# Antibody design against a Lactobacillus TetR/AcrR family regulator

The target is a Lactobacillus TetR/AcrR family transcriptional regulator C-terminal domain-containing protein.

Target sequence: MINHLQNYVVTQYNDLIDNKEKLPFLEMLKNIAAHQDTYELFFYFHLDRKLSENLDFSHYFVYPSDANAYDKIFVQAAVNAVIKYWLKNQCQESPEEINELIIDKIKCLGLLNNQQ

Starting antibody Fv, with heavy and light chains each numbered sequentially: VH: EVQLVESGGGLVQPGGSLRLSCAASEFDISGRGLSWVRQAPGKGLEWVSVIFVFDEIQYADSVKGRFTISRDNSKNTLYLQMNSLRAEDTGVYYCARVYFFQFLYWGQGTLVTVSS VL: DIQMTQSPSSLSASVGDRVTITCQASQDISDNLNWYQQKPGKAPKLLIFDADTLKTGVPSRFSASGSGTDFTFTISSLQPEDIATYYCHQGWFGSSTFGQGTRLEIK

Structure prediction before any mutation:
């Protein structure tokens, strides 16, 4: 089970980064909502943390040039927590709604480049 | 609304076989966690078996080798094949949706009586 | 296997009373503990997950706390409709395990 979870999630994550999808974060959220049981178990086994220093769902965002390492860690932790909470609520909100909520919060913190 | 409806319970002699069904509606079972949980008359709840994403299956020790969980995605139905039945297998059998290791939705149950 | 031990096995209380049920795991399960209510003749119903989180629609008189091995479930003011058997449940540390249940009755 664990190897299947890792292979699936890492493949989806890398495909969106490597293929430079137009809205890669939104497409990842759509994938999560379509495969809730996979991502549930991925987070349950803490595979986000075990792969973790390398798997960052906030990687799709462009930070301002003055963002420091603490800013990036803060955004990474917040994005992962919101996704986990959304999953626990059975993804009641659409991927588009969650994307907008996350982006608005990051913008309010001044941690998102305006080109996003 | 999500519904799980169990069927196939009845009276069976020790050593006999019985197949339980759990028909799901308003809920696609493909790639989703489902479980059987039983309850002997006047007793507590006992987990029996689970099927997860990627068809990862687990059984309680008390039924391992005798019971087989399966699903037919085309019929949106979960099954429990029960062989070599014993008196201690008597009880109400519930089908349940498993998500974050919680039993979110339960069917009404079907009664299995194993008696001479 | 993880053993889940509930106390008490049965309890009788008056409407308006504070009711407390405890659950002890045989090993550390962090916050992976759920509470279910089963009314007579009905399927169980999830009330609380992750040790302390109320499911949407569950009345605020229900609460729970704990982590590790010791967990507590509380009804702040018992209502007549709360007559049920209550189960703690740990998810999949090797297997899924329920406590033996606590039967709650009104005096």
């Amino acid at each position: 089970m664990i190897n299947h979870l890792q292979n699936y999630v890492v493949t989806q994550y890398n495909d969106l980064i490597d293929n430079k999808e137009k809205l890669p974060f939104l497409e990842m959220l759509k994938n999560i909502a379509a495969h809730q049981d996979t991502y549930e178990l991925f987070f349950y086994f803490h595979l986000d943390r075990k792969l973790s220093e390398n798997l960052d769902f906030s990687h799709y965002f462009v930070y301002p040039s003055d963002a420091n390492a603490y800013d990036k860690i803060f955004v990474q932790a917040a994005v992962n927590a919101v996704i986990k909470y959304w999953l626990k609520n059975q993804c009641q909100e659409s991927p588009e709604e969650i994307n907008e909520l996350i982006i608005d919060k990051i913008k309010c913190l001044g941690l998102l480049n305006n080109q996003q | 609304e999500v519904q799980l409806v169990e069927s196939g319970g009845g009276l069976v002699q020790p050593g006999g076989s019985l197949r339980l069904s759990c028909a799901a509606s308003e809920f696609d079972i493909s790639g989703r966690g489902l479980s059987w949980v039983r309850q002997a008359p006047g007793k507590g709840l006992e987990w029996v078996s689970v099927i997860f994403v990627f068809d990862e299956i687990q059984y309680a020790d008390s039924v391992k080798g005798r019971f087989t969980i399966s699903r037919d995605n085309s019929k949106n139905t979960l099954y429990l094949q029960m062989n070599s039945l014993r008196a201690e297998d008597t009880g109400v059998y519930y089908c349940a949706r498993v998500y974050f290791f919680q039993f979110l939705y339960w069917g009404q149950g079907t009664l299995v009586t194993v008696s001479s | 296997d993880i053993q889940m031990t509930q106390s008490p096995s049965s309890l009788s209380a008056s409407v308006g009373d504070r009711v407390t049920i405890t659950c002890q795991a045989s090993q550390d399960i962090s916050d992976n503990l759920n509470w279910y209510q089963q009314k007579p003749g009905k399927a169980p119903k999830l009330l609380i997950f992750d040790a302390d989180t109320l499911k949407t629609g569950v009345p605020s008189r229900f609460s729970a706390s704990g982590s590790g091995t010791d967990f507590t479930f509380t009804i702040s003011s018992l209502q007549p409709e709360d007559i049920a058997t209550y189960y703690c449940h740990q998810g999949w540390f090797g297997s899924s395990t329920f406590g033996q249940g606590t039967r709650l009755e009104i005096k």

All structures and outcomes below are computed predictions, unverified by measurement.

1. The predicted effect of heavy L104->V on binding is strongly detrimental. In the starting design, this CDR-H3 leucine rests against the target's Q90. The mutant cannot be placed reliably on the target, so there are no new contacts to compare. Valine is shorter and branches closer to the backbone, which may cost it reach or disturb the loop. The starting design stays.

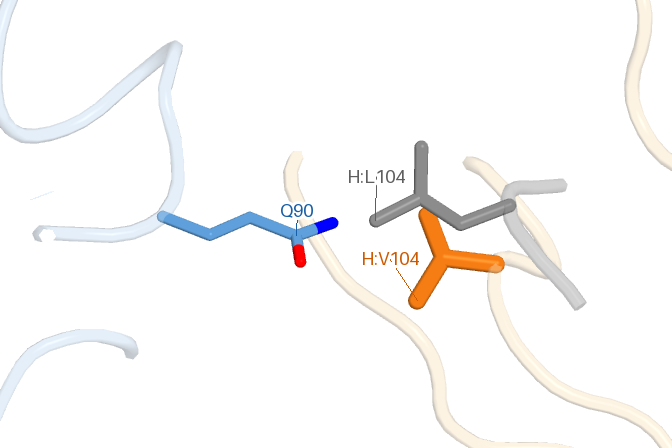
Heavy L104->V beside target Q90, with the old side chain in gray, the new one in orange and the target in blue. Only one of the repeated predictions is pictured each time, with dashes for its possible hydrogen bonds; the text follows the consensus of the predictions, so the two can differ.

2. Here the binder carries light D50->K, and it is predicted to bind far less well than the best design so far. The CDR-L2 aspartate forms a salt bridge with the target's K88, whereas the mutant has no dependable modelled pose. The likely trouble is that the swap brings a positive charge up against another positive charge.

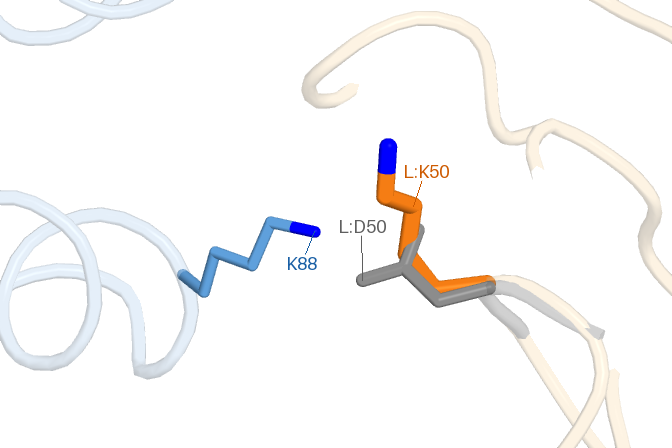
Light D50->K near target K88, with the mutant laid onto the earlier design's pose.

3. By the model's reckoning, the heavy F54->S mutant is a much weaker binder than the best design so far. The phenylalanine, in CDR-H2, lies against the target's helical residues H4, L5 and T38. With serine, the position of the antibody becomes uncertain. A small polar side chain presumably cannot cover the surface that the aromatic ring buries.

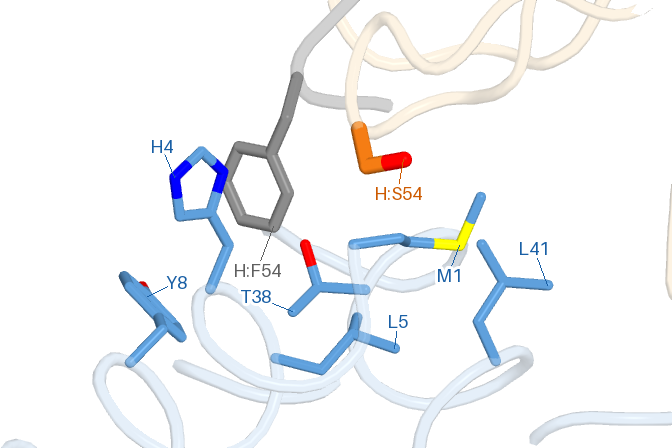
Heavy F54->S laid onto the earlier design's pose, with target M1, H4, L5, Y8, T38 and L41.

4. The swap light W92->D has a favorable predicted effect on binding. The CDR-L3 tryptophan only grazes the target's Y44, while the aspartate sits against it. Next door, light F93 gains a backbone hydrogen bond to Y44. Heavy V53 also meets target T38 and light F49 meets target K88, although heavy F52 and F101 loosen their hold on target M1 and L41, respectively. Removing a bulky, little-used ring may let the antibody settle more closely. This mutant becomes the best design so far.

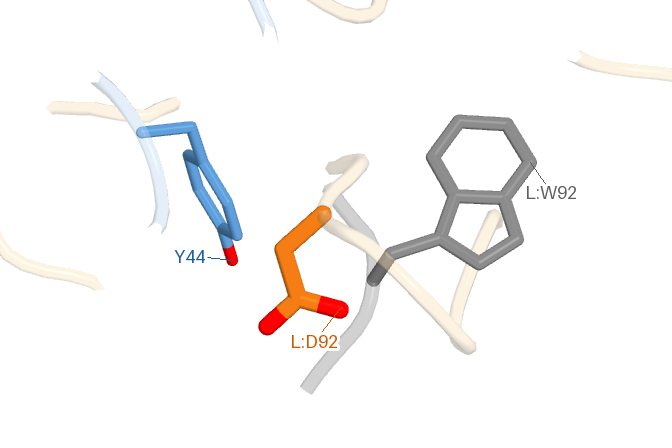
Light W92->D beside target Y44.

5. With heavy G33->H added, the binder outperforms the best design so far in predicted binding. Glycine at this CDR-H1 position offers only a backbone hydrogen bond to the target's D37. Histidine keeps that bond, adds hydrogen bonds to target D37 and E40, and lies against D37 and L41. Elsewhere, heavy V53 reaches target M1 and heavy F101 regains L41. The imidazole ring seems well suited to a spot where acidic groups border a hydrophobic side chain, since it can engage both. The swap is carried forward with light D92, and the mutants that follow build on this pair.

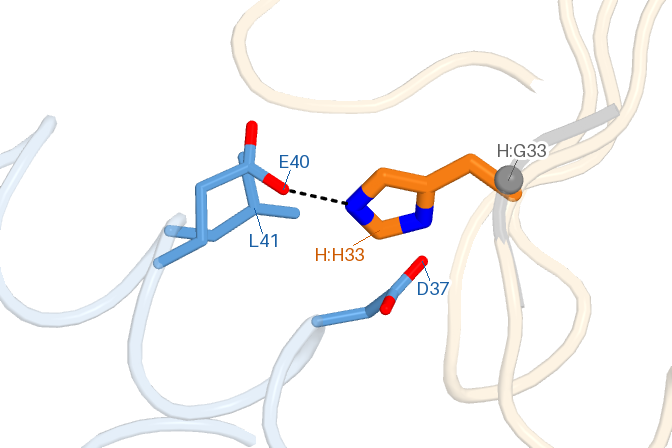
Heavy G33->H with target D37, E40 and L41.

6. The model rates the heavy F52->L mutant a weaker binder than the best design so far. By now this CDR-H2 phenylalanine only brushes the target's M1 and L41, and leucine makes similarly faint contact with L5. The larger changes are in its neighbors. Heavy V53 trades target M1 for L41, heavy F54 leaves target H4 and L5 for Q12, and heavy E56 picks up L5. The ring at heavy 52 may therefore matter mainly for positioning the loop.

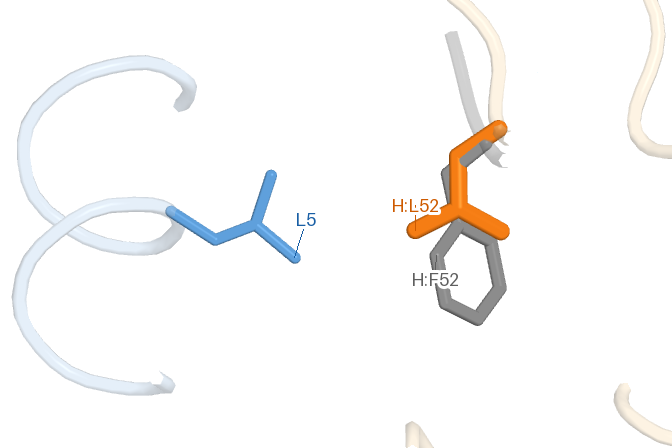
Heavy F52->L near target L5, with the old binder laid onto the new pose.

7. For heavy F52->N, the expected effect on binding is severely detrimental. Like leucine, asparagine just skims the target's L5. Heavy V53 loses target M1, heavy F54 loses H4, and light F49 loses K88. A new salt bridge between heavy R32 and target D37 does not make up the difference. Together, the swaps at heavy 52 suggest that hydrophobic character helps and that an aromatic ring serves better than an aliphatic chain.

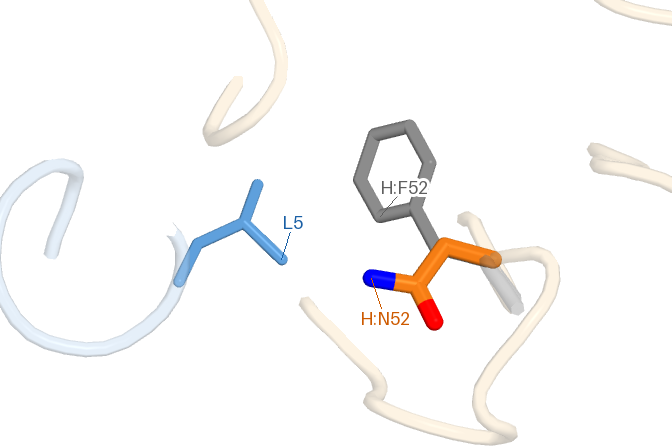
Heavy F52->N near target L5, with the old binder superposed on the new pose.

8. This mutant carries heavy Y99->L and underperforms the best design so far in modelled binding. The CDR-H3 tyrosine spans the target's Q36, D37, E40, L87 and Q90, with hydrogen bonds to Q36 and the backbone of L87. Leucine still touches Q36, D37 and E40, but makes no hydrogen bonds and falls short of L87 and Q90. The contact of heavy V53 with target M1 and the backbone bond of light F93 to target Y44 also disappear. The lost polar anchoring probably contributes to the decline.

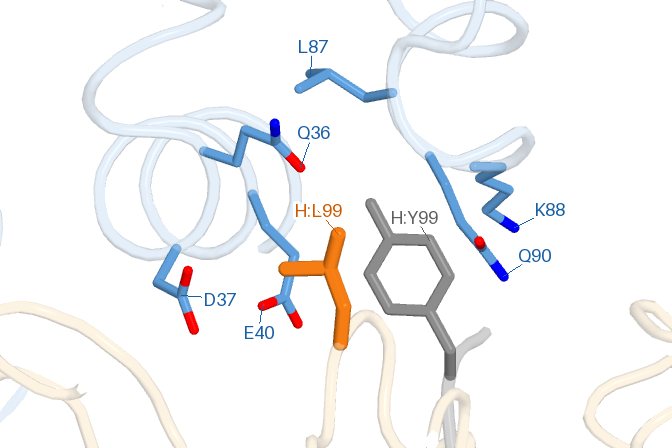
Heavy Y99->L among target Q36, D37, E40, L87, K88 and Q90.

9. By the model's estimate, the heavy R32->G mutant is about as good a binder as the best design so far. The CDR-H1 arginine leans on the target's D37 without forming a salt bridge, and glycine hardly reaches it. Heavy V53 loses target M1 and heavy Y105 loses its hydrogen bond to target Q90, apparently at little net cost. An arginine beside an acidic residue is thus not necessarily important. With no gain from the swap, heavy R32 stays.

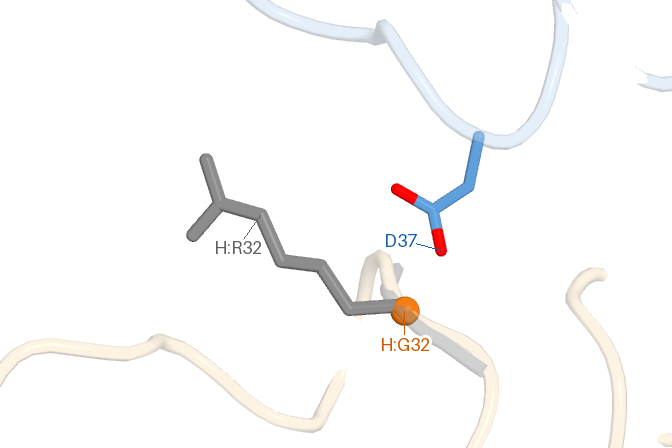
Heavy R32->G beside target D37.

10. The computed effect of heavy E56->D on binding is detrimental. The CDR-H2 glutamate rests on the target's M1, while aspartate contacts L5 instead. The charge is unchanged, so the side chain's shorter reach is a plausible cause.

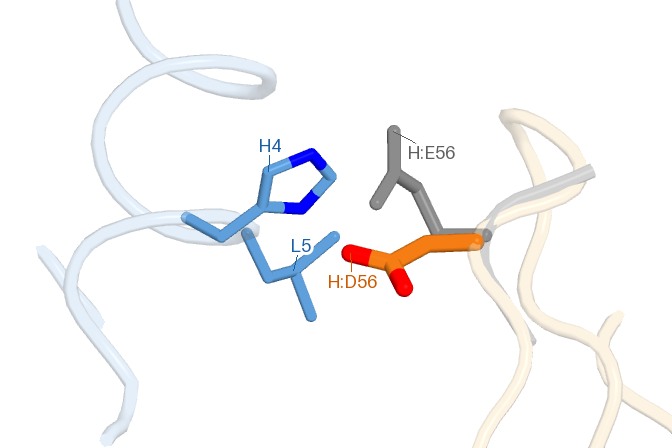
Heavy E56->D with target H4 and L5, the old binder being laid onto the new pose.

11. Carrying heavy E56->Q, the binder falls behind the best design so far in predicted binding. Glutamine keeps the length of glutamate but drops the charge, and it only glances off the target's M1 and H4. Length and charge may both count here, although glutamate has no modelled salt bridge that would explain a need for charge.

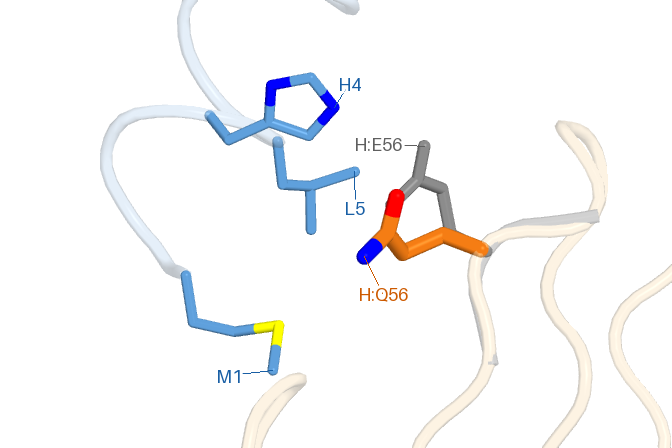
Heavy E56->Q with target M1, H4 and L5, the old binder being superposed on the new pose.

12. According to the model, the light D50->S mutant binds about as well as the best design so far. Serine replaces the salt bridge to the target's K88 with a hydrogen bond to the same residue. Compare the lysine in mutant 2: the position appears to accept either an acidic or a neutral polar partner for K88, but not a like charge. Light D50 is retained.

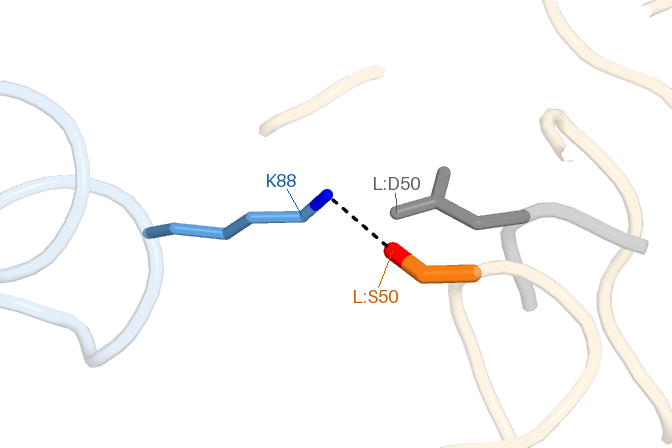
Light D50->S beside target K88.

13. The predicted effect of heavy H33->K on binding is strongly unfavorable. Lysine keeps the backbone hydrogen bond and the packing at the target's D37, and it forms salt bridges with D37 and E40. However, it gives up histidine's contact with target L41. Heavy Y99 also slips off D37, and the hydrogen bonds from heavy Y105 to target Q90 and from light F93 to target Y44 are lost. A compact ring may fit where a long, flexible chain unsettles the interface, even when the charges are complementary.

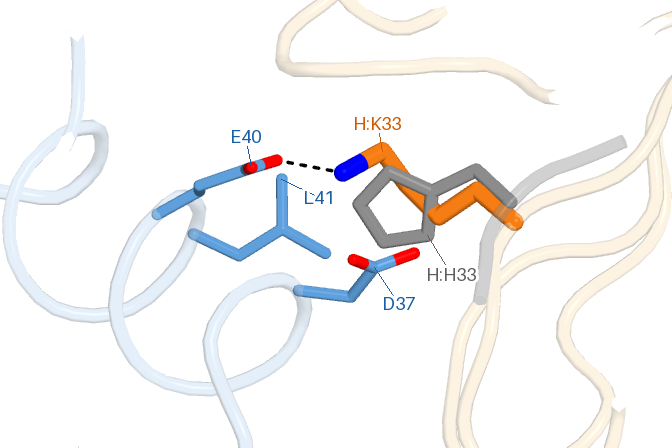
Heavy H33->K with target D37, E40 and L41.

14. Here the binder has heavy R97->D, and its modelled binding is far poorer than that of the best design so far. The CDR-H3 arginine forms a salt bridge with the target's D37. For the aspartate mutant, no trustworthy arrangement of the complex emerges. The swap removes an attraction and probably introduces repulsion, and this mutant alone cannot separate the two effects.

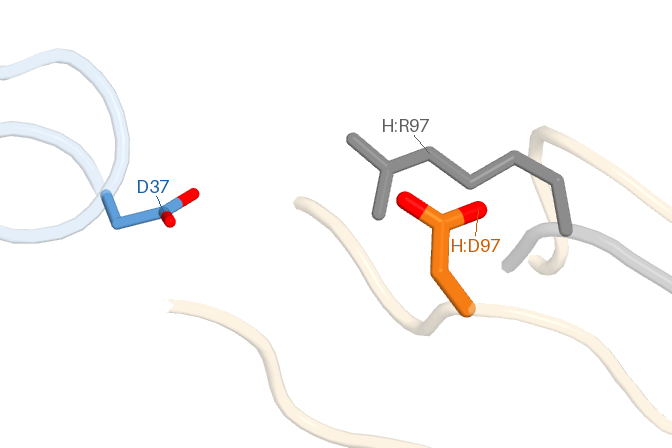
Heavy R97->D beside target D37.

15. By the model's reckoning, the heavy Y99->F mutant binds much more weakly than the best design so far. Phenylalanine still covers the target's Q36, D37, E40, L87 and Q90, but without the hydroxyl, the hydrogen bonds to Q36 and the L87 backbone vanish. CDR-H2 shifts too: heavy V53 loses target M1, and heavy F54 moves from H4 and L5 to V9, Q12 and L41. Both swaps at heavy 99 point to the value of tyrosine's hydrogen bonds, though the contacts do not explain why phenylalanine fares worse than leucine.

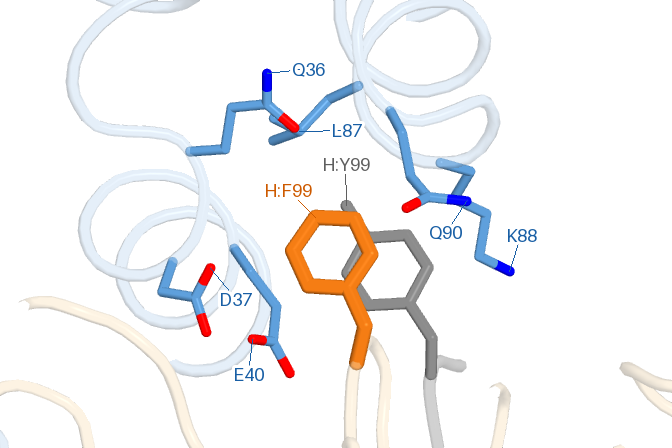
Heavy Y99->F among target Q36, D37, E40, L87, K88 and Q90.

The best design overall is mutant 5, which combines light W92->D with heavy G33->H. It is predicted to bind far better than the starting design, and its modelled interface is moderately confident.

Final sequence: VH: EVQLVESGGGLVQPGGSLRLSCAASEFDISGRHLSWVRQAPGKGLEWVSVIFVFDEIQYADSVKGRFTISRDNSKNTLYLQMNSLRAEDTGVYYCARVYFFQFLYWGQGTLVTVSS VL: DIQMTQSPSSLSASVGDRVTITCQASQDISDNLNWYQQKPGKAPKLLIFDADTLKTGVPSRFSASGSGTDFTFTISSLQPEDIATYYCHQGDFGSSTFGQGTRLEIK

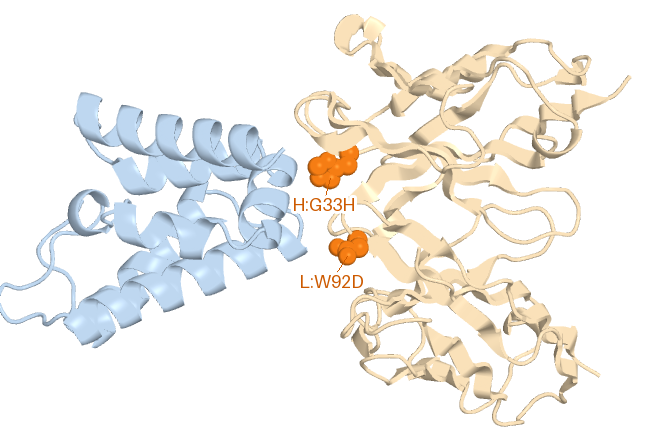
The whole final complex, with the target in pale blue, the binder in pale orange and the side chains that differ from the start as orange spheres.

Against this target, the predictions favor a binder that engages the acidic pair D37 and E40 with well-fitting side chains. That means histidine at heavy 33, which also reaches target L41, and arginine at heavy 97. Alongside them, tyrosine at heavy 99 supplies both a broad ring and hydrogen bonds to target Q36 and the L87 backbone. Heavy F100 and F101 extend the interface toward target K88 and Y44, but neither is tested by a swap.

Around the target's M1, H4, L5 and T38, the predictions favor phenylalanine at heavy 52 and 54 and glutamate at heavy 56. They also prefer leucine to valine at heavy 104, and aspartate to bulky tryptophan at light 92, near target Y44. Target K88 is served about equally by aspartate or serine at light 50, and the side chain of heavy R32 appears dispensable.

The changes to avoid, in these models, are reversing the charge at light 50 or heavy 97, putting lysine at heavy 33, replacing the CDR-H2 rings with smaller side chains, and removing the hydroxyl of heavy Y99.